A site built from exposed strand edges and hydrophobic side chains poses a double problem: a binder must satisfy polar backbone groups while fitting the nonpolar surface beside them. Here the site belonged to a bacterial TOBE domain-containing protein, and the binder was a 67-residue miniprotein. All structures and binding outcomes below were computed, and none was measured.

Target sequence: MVTHDQEEALTMADRILVMDKGRLAQNGSPFDIYDRPATPFVAAFIGSMNFLQNAVKVGDAVYRVGGCDLQIKGENGTRREAVGSSATIAIRPEDIMIWADRREAHNTVLTEVQRIEYRGSIFRVGLQLKACNENTALVEADVPSEKIRRLNICPAMALPVQFPMDRLRVYSA

Starting binder: ERWGRVFILAIVVIDGRTFHLEAAEVRPSDSGPNILDVRFRSGDETYEPEAPVDDEVAELVADALAQ

A model of the two together, with the target as the first chain:
């Protein structure tokens, strides 16, 4: 079967070949294509993805982007690259956790709400990352409509979020 | 060989226009690996890239096209 409709492929296939301009980008099950996109092309093409560009490896499974240090589960990152290497960090909007008032949680980042987009059962929320002296990265999070109302999320609001270590992916620059 | 339902998910955007995969063929090459020849179409325009593929990819493409 040939399609440009990802929903059709993800719901009906046993195996998907994702092609990038006539070259094979990834071959796998629908789950693997979505959960473990092999390249930034596949990640951007399948579903929605946040890309945090210009990350730098600063330790074993630790990457700095926008003044924030993010710990990433080892099997989700490039383990062979040297400290100082450039990388792109990725996370899907549905995987960003809005409950980040737990200070013991890893990868808790302060953000400012920039915009809120109604999408039915969820809102897509634009979040500006607030590092100590760097306010450069913008990400989108999918937030259930109930949480928007309960937390009274609105533009300009400060909002702590968490990037779960097992949901972050790393691509070489 | 028995891959189940194989889908080829392919899209090309050129100068803001979306091209859809219309045809694909795997052919042997005398000097190297199998070649995947594809045709993408947007209205009257086509884009026909080719790329080398290994034997496993060639079989998967063949299975997807036969379905």

In the starting model, the binder's first strand was hydrogen bonded to the target backbone at Met1 and Thr3 on one side, and at Arg15, Leu17 and Met19 on the other. Each mutant was compared with the best design so far, called the parent sequence, and only improvements were carried forward.

## Mutant 1: F7I

F7I was notable for leaving predicted binding about the same. Isoleucine in the first strand lost the ring's contacts with target Thr3 and Glu8, but still met Met1, Ala9, Met12 and Ala13 and kept the backbone bonds. The ring therefore appeared dispensable, although the parent sequence stayed unchanged.

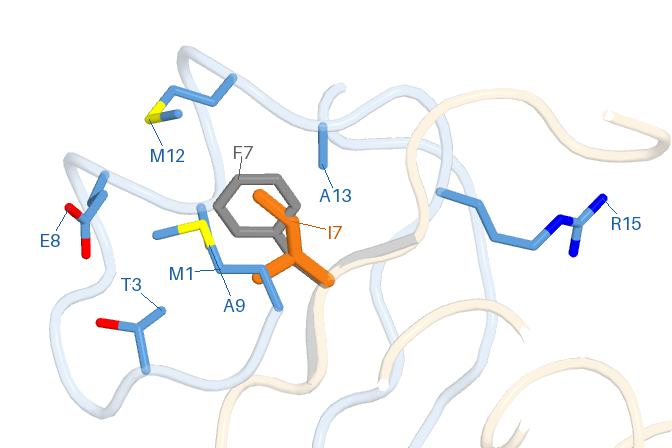
F7I near target Met1, Ala9, Met12 and Ala13, with the old side chain gray, the new one orange and target residues blue. Each close-up shows one of several predicted models, with close polar atoms joined by dashes; some don't hold up in repeat predictions, and the text doesn't count them.

## Mutant 2: I11E and Y47R

When I11E and Y47R were put into the binder, predicted affinity fell. Ile11 in the first strand had rested against target Phe45, while Tyr47 in the fourth grazed target Lys21. The mutant could not be placed reliably. A charge beside the aromatic ring may have been costly, but neither mutation was tested alone.

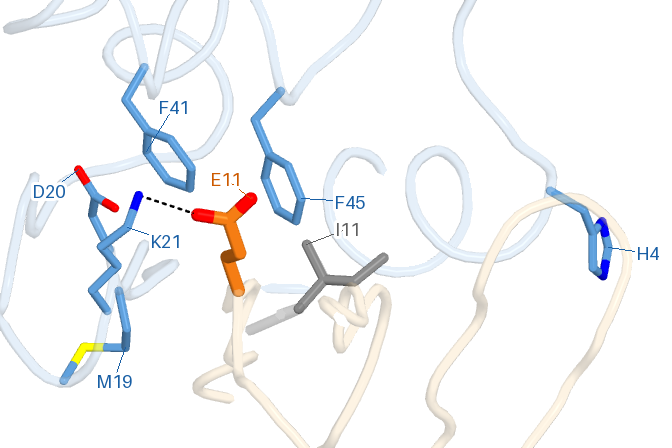
I11E near target Lys21, Phe41 and Phe45.

## Mutant 3: A10G

The predicted affinity of A10G was classed as improved, and it became the parent sequence. This first-strand position lost its backbone bond to target Thr3 and most of its contact with Met19. Binder Arg5 and Ile11, however, reached target Met12 and Phe41, respectively. Glycine's flexibility may have let the strand settle better.

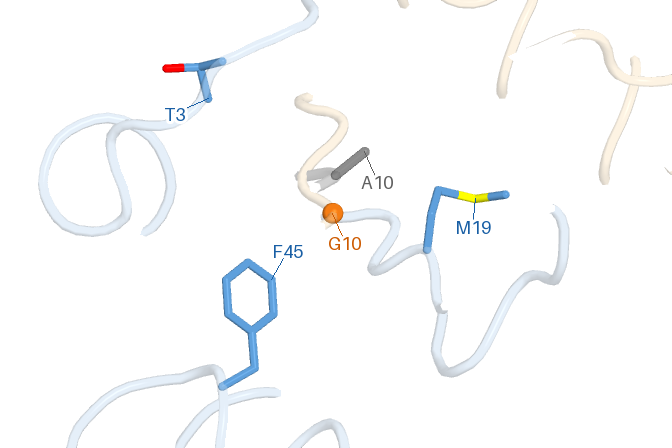
A10G near target Thr3, Met19 and Phe45.

## Mutant 4: F7Y and G10Y

Introduced together, F7Y and G10Y were a setback for predicted binding. Tyr7 kept the phenylalanine's contacts, and Tyr10 met target Val2 and restored the bond to Thr3. Elsewhere, binder Ile11 left target Phe41, and binder Val12 and Phe40 left target Lys21, suggesting that the added bulk disturbed neighboring packing.

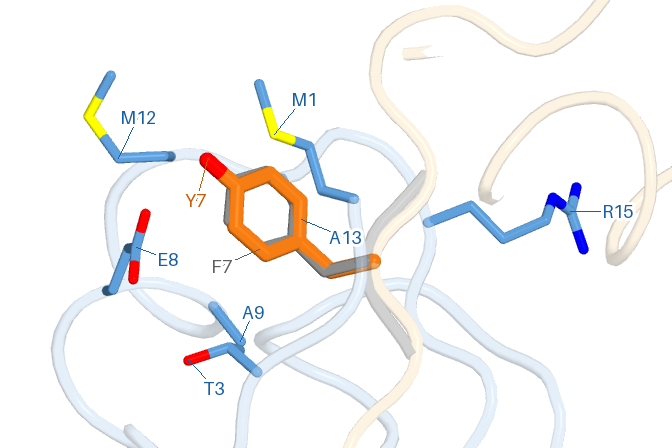
F7Y near target Met1, Glu8 and Met12.

## Mutant 5: I11A and F40Y

The effect of I11A with F40Y on predicted binding was favorable, and both were kept. Ala11 held on to target Phe45 but lost Phe41. In the third strand, Tyr40 added a hydrogen bond to the backbone of target Lys21, a residue that binder Pro49 now also touched. The new hydroxyl plausibly helped, though its share was not isolated.

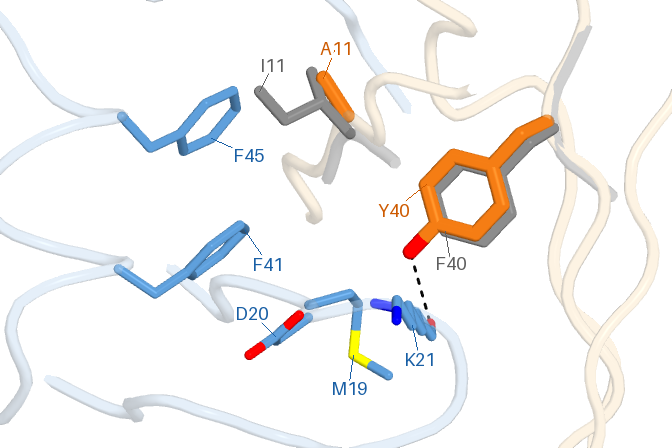
I11A and F40Y near target Lys21, Phe41 and Phe45.

## Mutant 6: L9I

L9I was of interest because it impaired predicted binding. This first-strand residue traded target Thr3 and Ala9 for Val18 and Ile46. The binder moved, and its Val6 lost a backbone bond to target Met1. Branching closer to the backbone may have fitted poorly in this parent sequence.

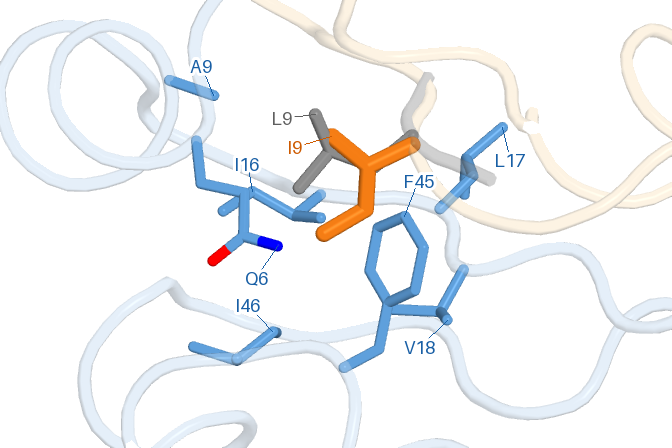
L9I near target Ile16, Val18, Phe45 and Ile46.

## Mutant 7: I8L and L9I

With I8L and L9I in the binder, predicted affinity dropped. Ile8 had bonded to the backbone of target Met1 and Thr3 and touched Val2 and Leu17, whereas Leu8 met only target Leu17 and Met19. The binder moved much as with L9I alone, apparently loosening its hold on the target's N-terminal segment.

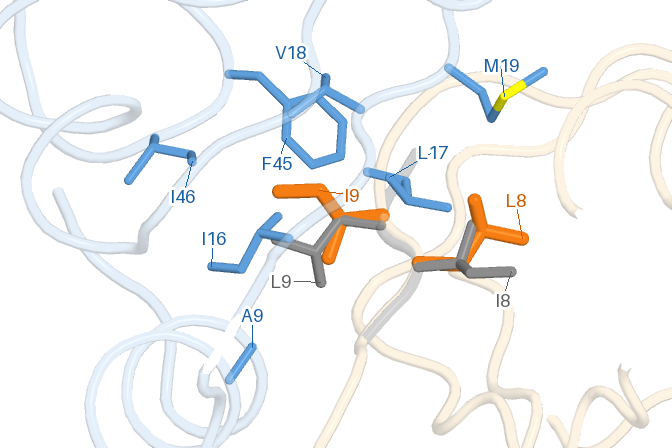
I8L and L9I near target Ile16, Leu17, Met19 and Phe45.

## Mutant 8: L21M and A23L

Predicted affinity for L21M with A23L was severely compromised. Both second-strand positions had faced target Val2, Leu21 closely and Ala23 only marginally. Longer side chains may have crowded that spot, but no dependable bound structure emerged to show it.

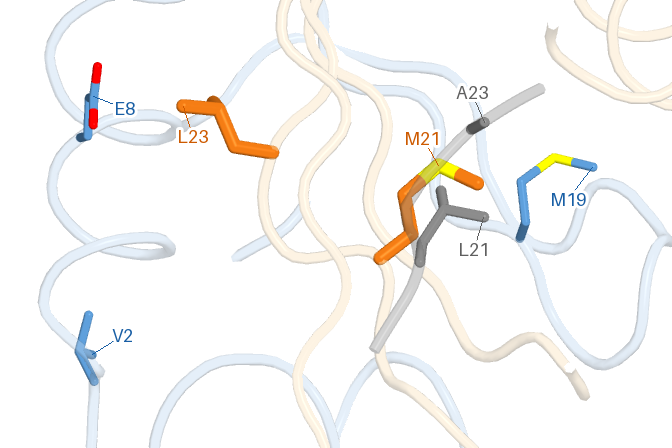
L21M and A23L near target Val2, Glu8 and Met19.

## Mutant 9: G4P and Y40F

In this binder, G4P and Y40F set predicted binding back. Loop position 4 only brushed target Asp14, before and after. Phe40 lost the hydrogen bond to target Lys21, and binder Pro49 and Leu36 lost contacts too. A new salt bridge from binder Arg2 to target Asp14 did not compensate. This fitted a useful role for the hydroxyl, although proline may also have strained the loop.

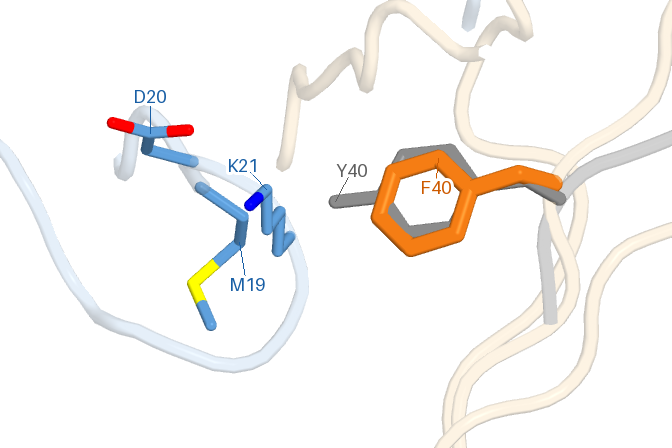
Y40F near target Met19, Asp20 and Lys21.

## Mutant 10: R5Y and L60S

The predicted effect of R5Y with L60S was strongly detrimental. Loop residue Arg5 had touched target Met12 and bonded to Asp14 and Arg15, while Leu60 in the binder's helix had covered target Leu17. The mutant's placement was uncertain. Either a disturbed loop or a small polar serine facing a hydrophobic surface could have been responsible.

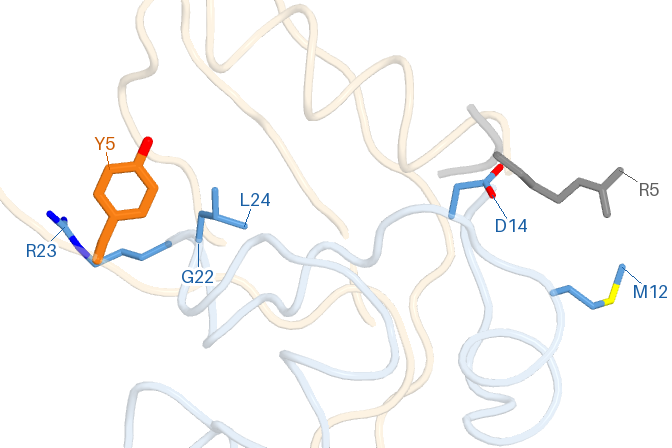
R5Y, laid onto the parent's pose, with target Met12 and Asp14.

## Mutant 11: W3Y

W3Y merited attention because it greatly weakened predicted binding. The loop tryptophan had lain against target Arg15, whereas tyrosine found no lasting contact. The binder shifted, and its Val6 and Phe7 lost their hold on target Met1. The larger ring, well suited to stacking on arginine, may have steadied this parent sequence.

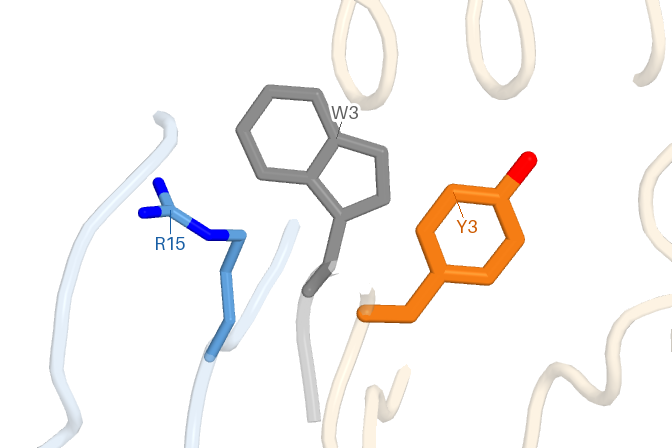
W3Y near target Arg15.

## Mutant 12: I8V and A23D

When I8V and A23D were introduced, predicted affinity declined. Val8 kept the isoleucine's partners, and Asp23 still skimmed target Val2. Binder Tyr40 gained a bond to target Gly22, while binder Pro49 left target Lys21. These small contact changes did not explain the result.

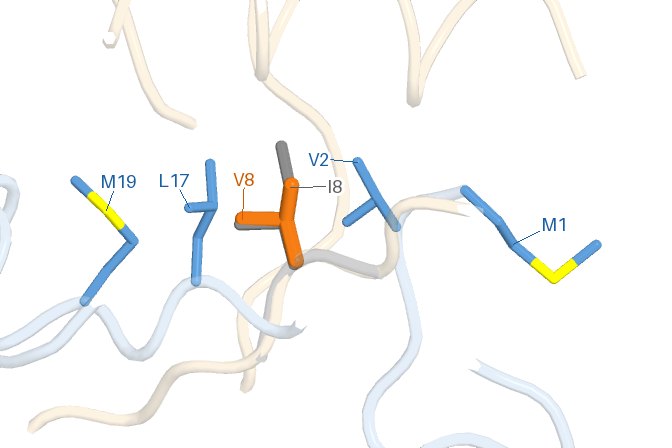
I8V near target Met1, Val2 and Leu17.

## Mutant 13: L60P and V61W

Predicted affinity for L60P with V61W was classed as badly compromised. Pro60 lost target Leu17, and Trp61 lay against target Met19. Binder Tyr40 and Pro49 both parted from target Lys21. Proline lacks the amide hydrogen that a helix needs and may have distorted it, though the bulky tryptophan could also have contributed.

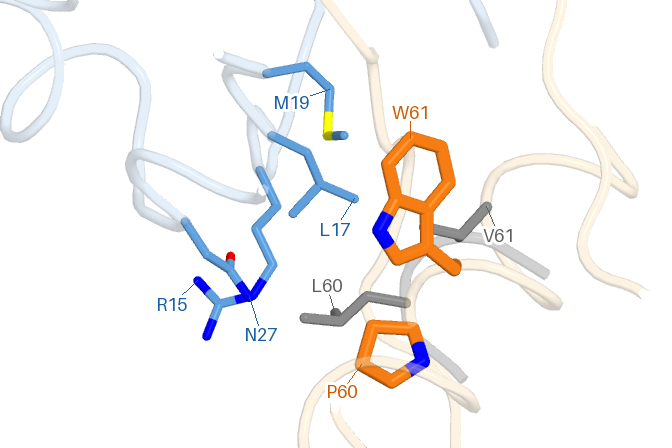
L60P and V61W near target Leu17 and Met19.

## Mutant 14: A11L

Introduced alone, A11L was a setback for modelled binding. Leucine exchanged target Phe45 for Phe41 and Lys21 and gained backbone bonds to Met19 and Lys21. The binder shifted, however, losing contacts with target Met1 and Thr3. Gains at one end of the strand seemed to be outweighed by losses at the other.

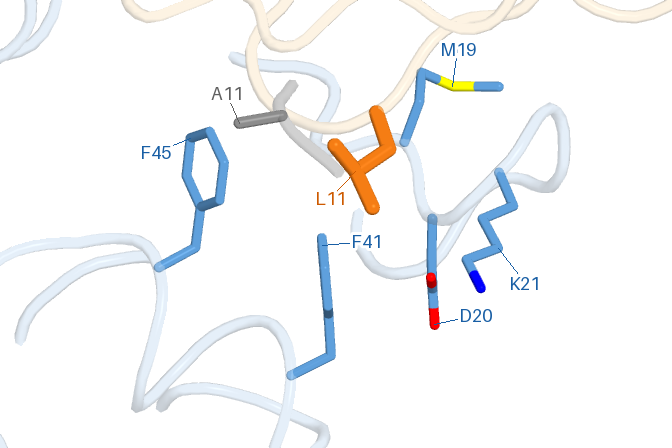
A11L near target Met19, Lys21, Phe41 and Phe45.

## Mutant 15: F7I and A51L

The effect of F7I with A51L on predicted binding was favorable, and both entered the parent sequence. In the fifth strand, Ala51 had scarcely reached target Gly22, whereas Leu51 nestled against both Lys21 and Gly22. Binder Val53 also met Gly22, although Tyr40 lost its bond to target Lys21. Ile7 covered less of the target than the ring had. Since F7I alone was neutral earlier, A51L probably supplied the gain.

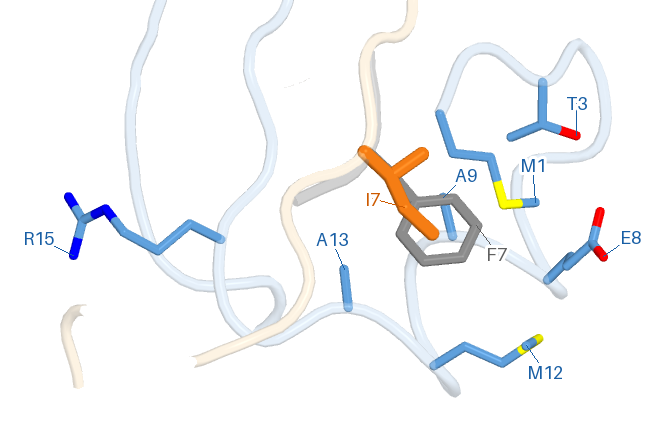
F7I near target Met1, Ala9 and Ala13.

## Mutant 16: L9I and A11L

L9I with A11L was noteworthy because predicted binding hardly changed, and the pair was not kept. Ile9 again reached target Val18 and Ile46, and Leu11 touched both target Phe41 and Phe45. Each had been harmful alone, but this time the binder stayed in place. Either the pairing or the newer parent sequence may have accommodated them.

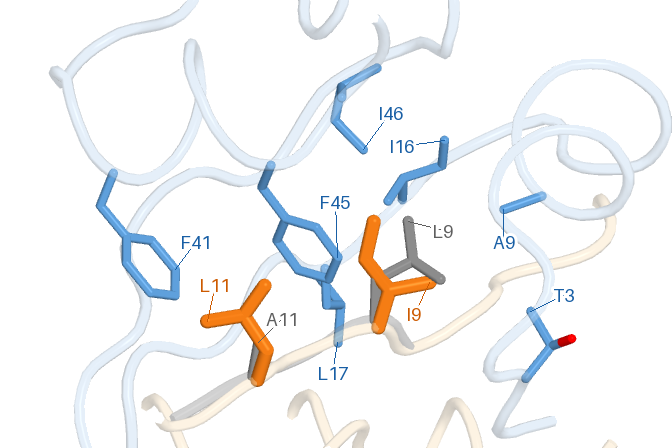
L9I and A11L near target Ile16, Phe41, Phe45 and Ile46.

## Mutant 17: R5T and I8L

Once R5T and I8L were in the binder, predicted affinity fell sharply. Thr5 lost the backbone bonds to target Asp14 and Arg15. Leu8 abandoned target Met1 and bonded to Leu17 and Met19, formerly the partners of binder Leu9. The strand seemed to have slipped by one residue, and new polar contacts from binder Arg2 did not offset this.

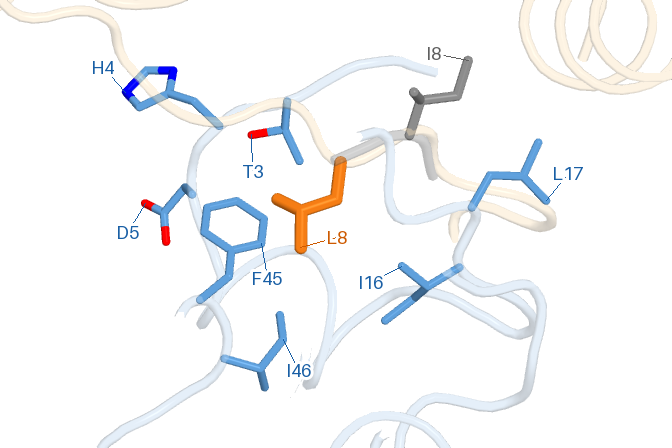
I8L near target Thr3, Ile16, Leu17 and Phe45.

## Mutant 18: L60M and L65R

Computed affinity for L60M with L65R was heavily compromised. In the helix, Met60 pressed more closely on target Arg15, Leu17 and Asn27, while Arg65 only grazed target Met1. Binder Leu51 lost target Lys21, and binder Val53 lost target Gly22, but other contacts returned, leaving the size of the drop unexplained. A charge replacing leucine may have unsettled the helix's packing.

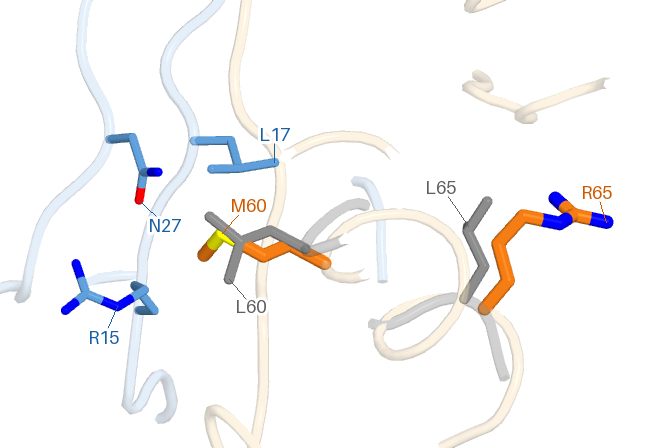
L60M and L65R with target Arg15, Leu17 and Asn27, the old binder laid onto the new pose.

## Final design and site preferences

The best design was mutant 15, which carried F7I, A10G, I11A, F40Y and A51L. It was predicted to bind far better than the starting binder, with a confidently modelled interface.

Final binder: ERWGRVIILGAVVIDGRTFHLEAAEVRPSDSGPNILDVRYRSGDETYEPELPVDDEVAELVADALAQ

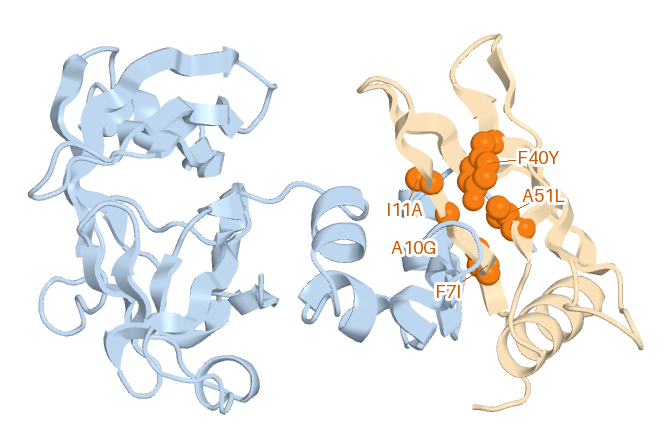
The final complex, with the target pale blue, the binder pale orange and the side chains that differ from the start as orange spheres.

The predictions favored an interface carried by binder residues 5 to 9, paired through their backbone with the target's N-terminal segment and its Asp14 to Met19 stretch. Hydrophobic side chains suited this core: valine at 6, isoleucine or phenylalanine at 7, isoleucine at 8 and leucine at 9. Glycine was preferred at 10, and alanine sufficed at 11, facing target Phe45. Around the core, the best models kept binder Trp3 and Arg5, Leu21 against target Val2, and leucines at helix positions 60 and 65. Gains accompanied Tyr40 and then Leu51 reaching the target's Lys21 and Gly22 loop.

The predictions disfavored mutations that pulled the strand away from target Met1, even ones as mild as exchanging leucine and isoleucine. On the weaker evidence of paired mutations, they also argued against bulk at 10 or 23, charge at 11, 23 or 65, and serine or proline at 60.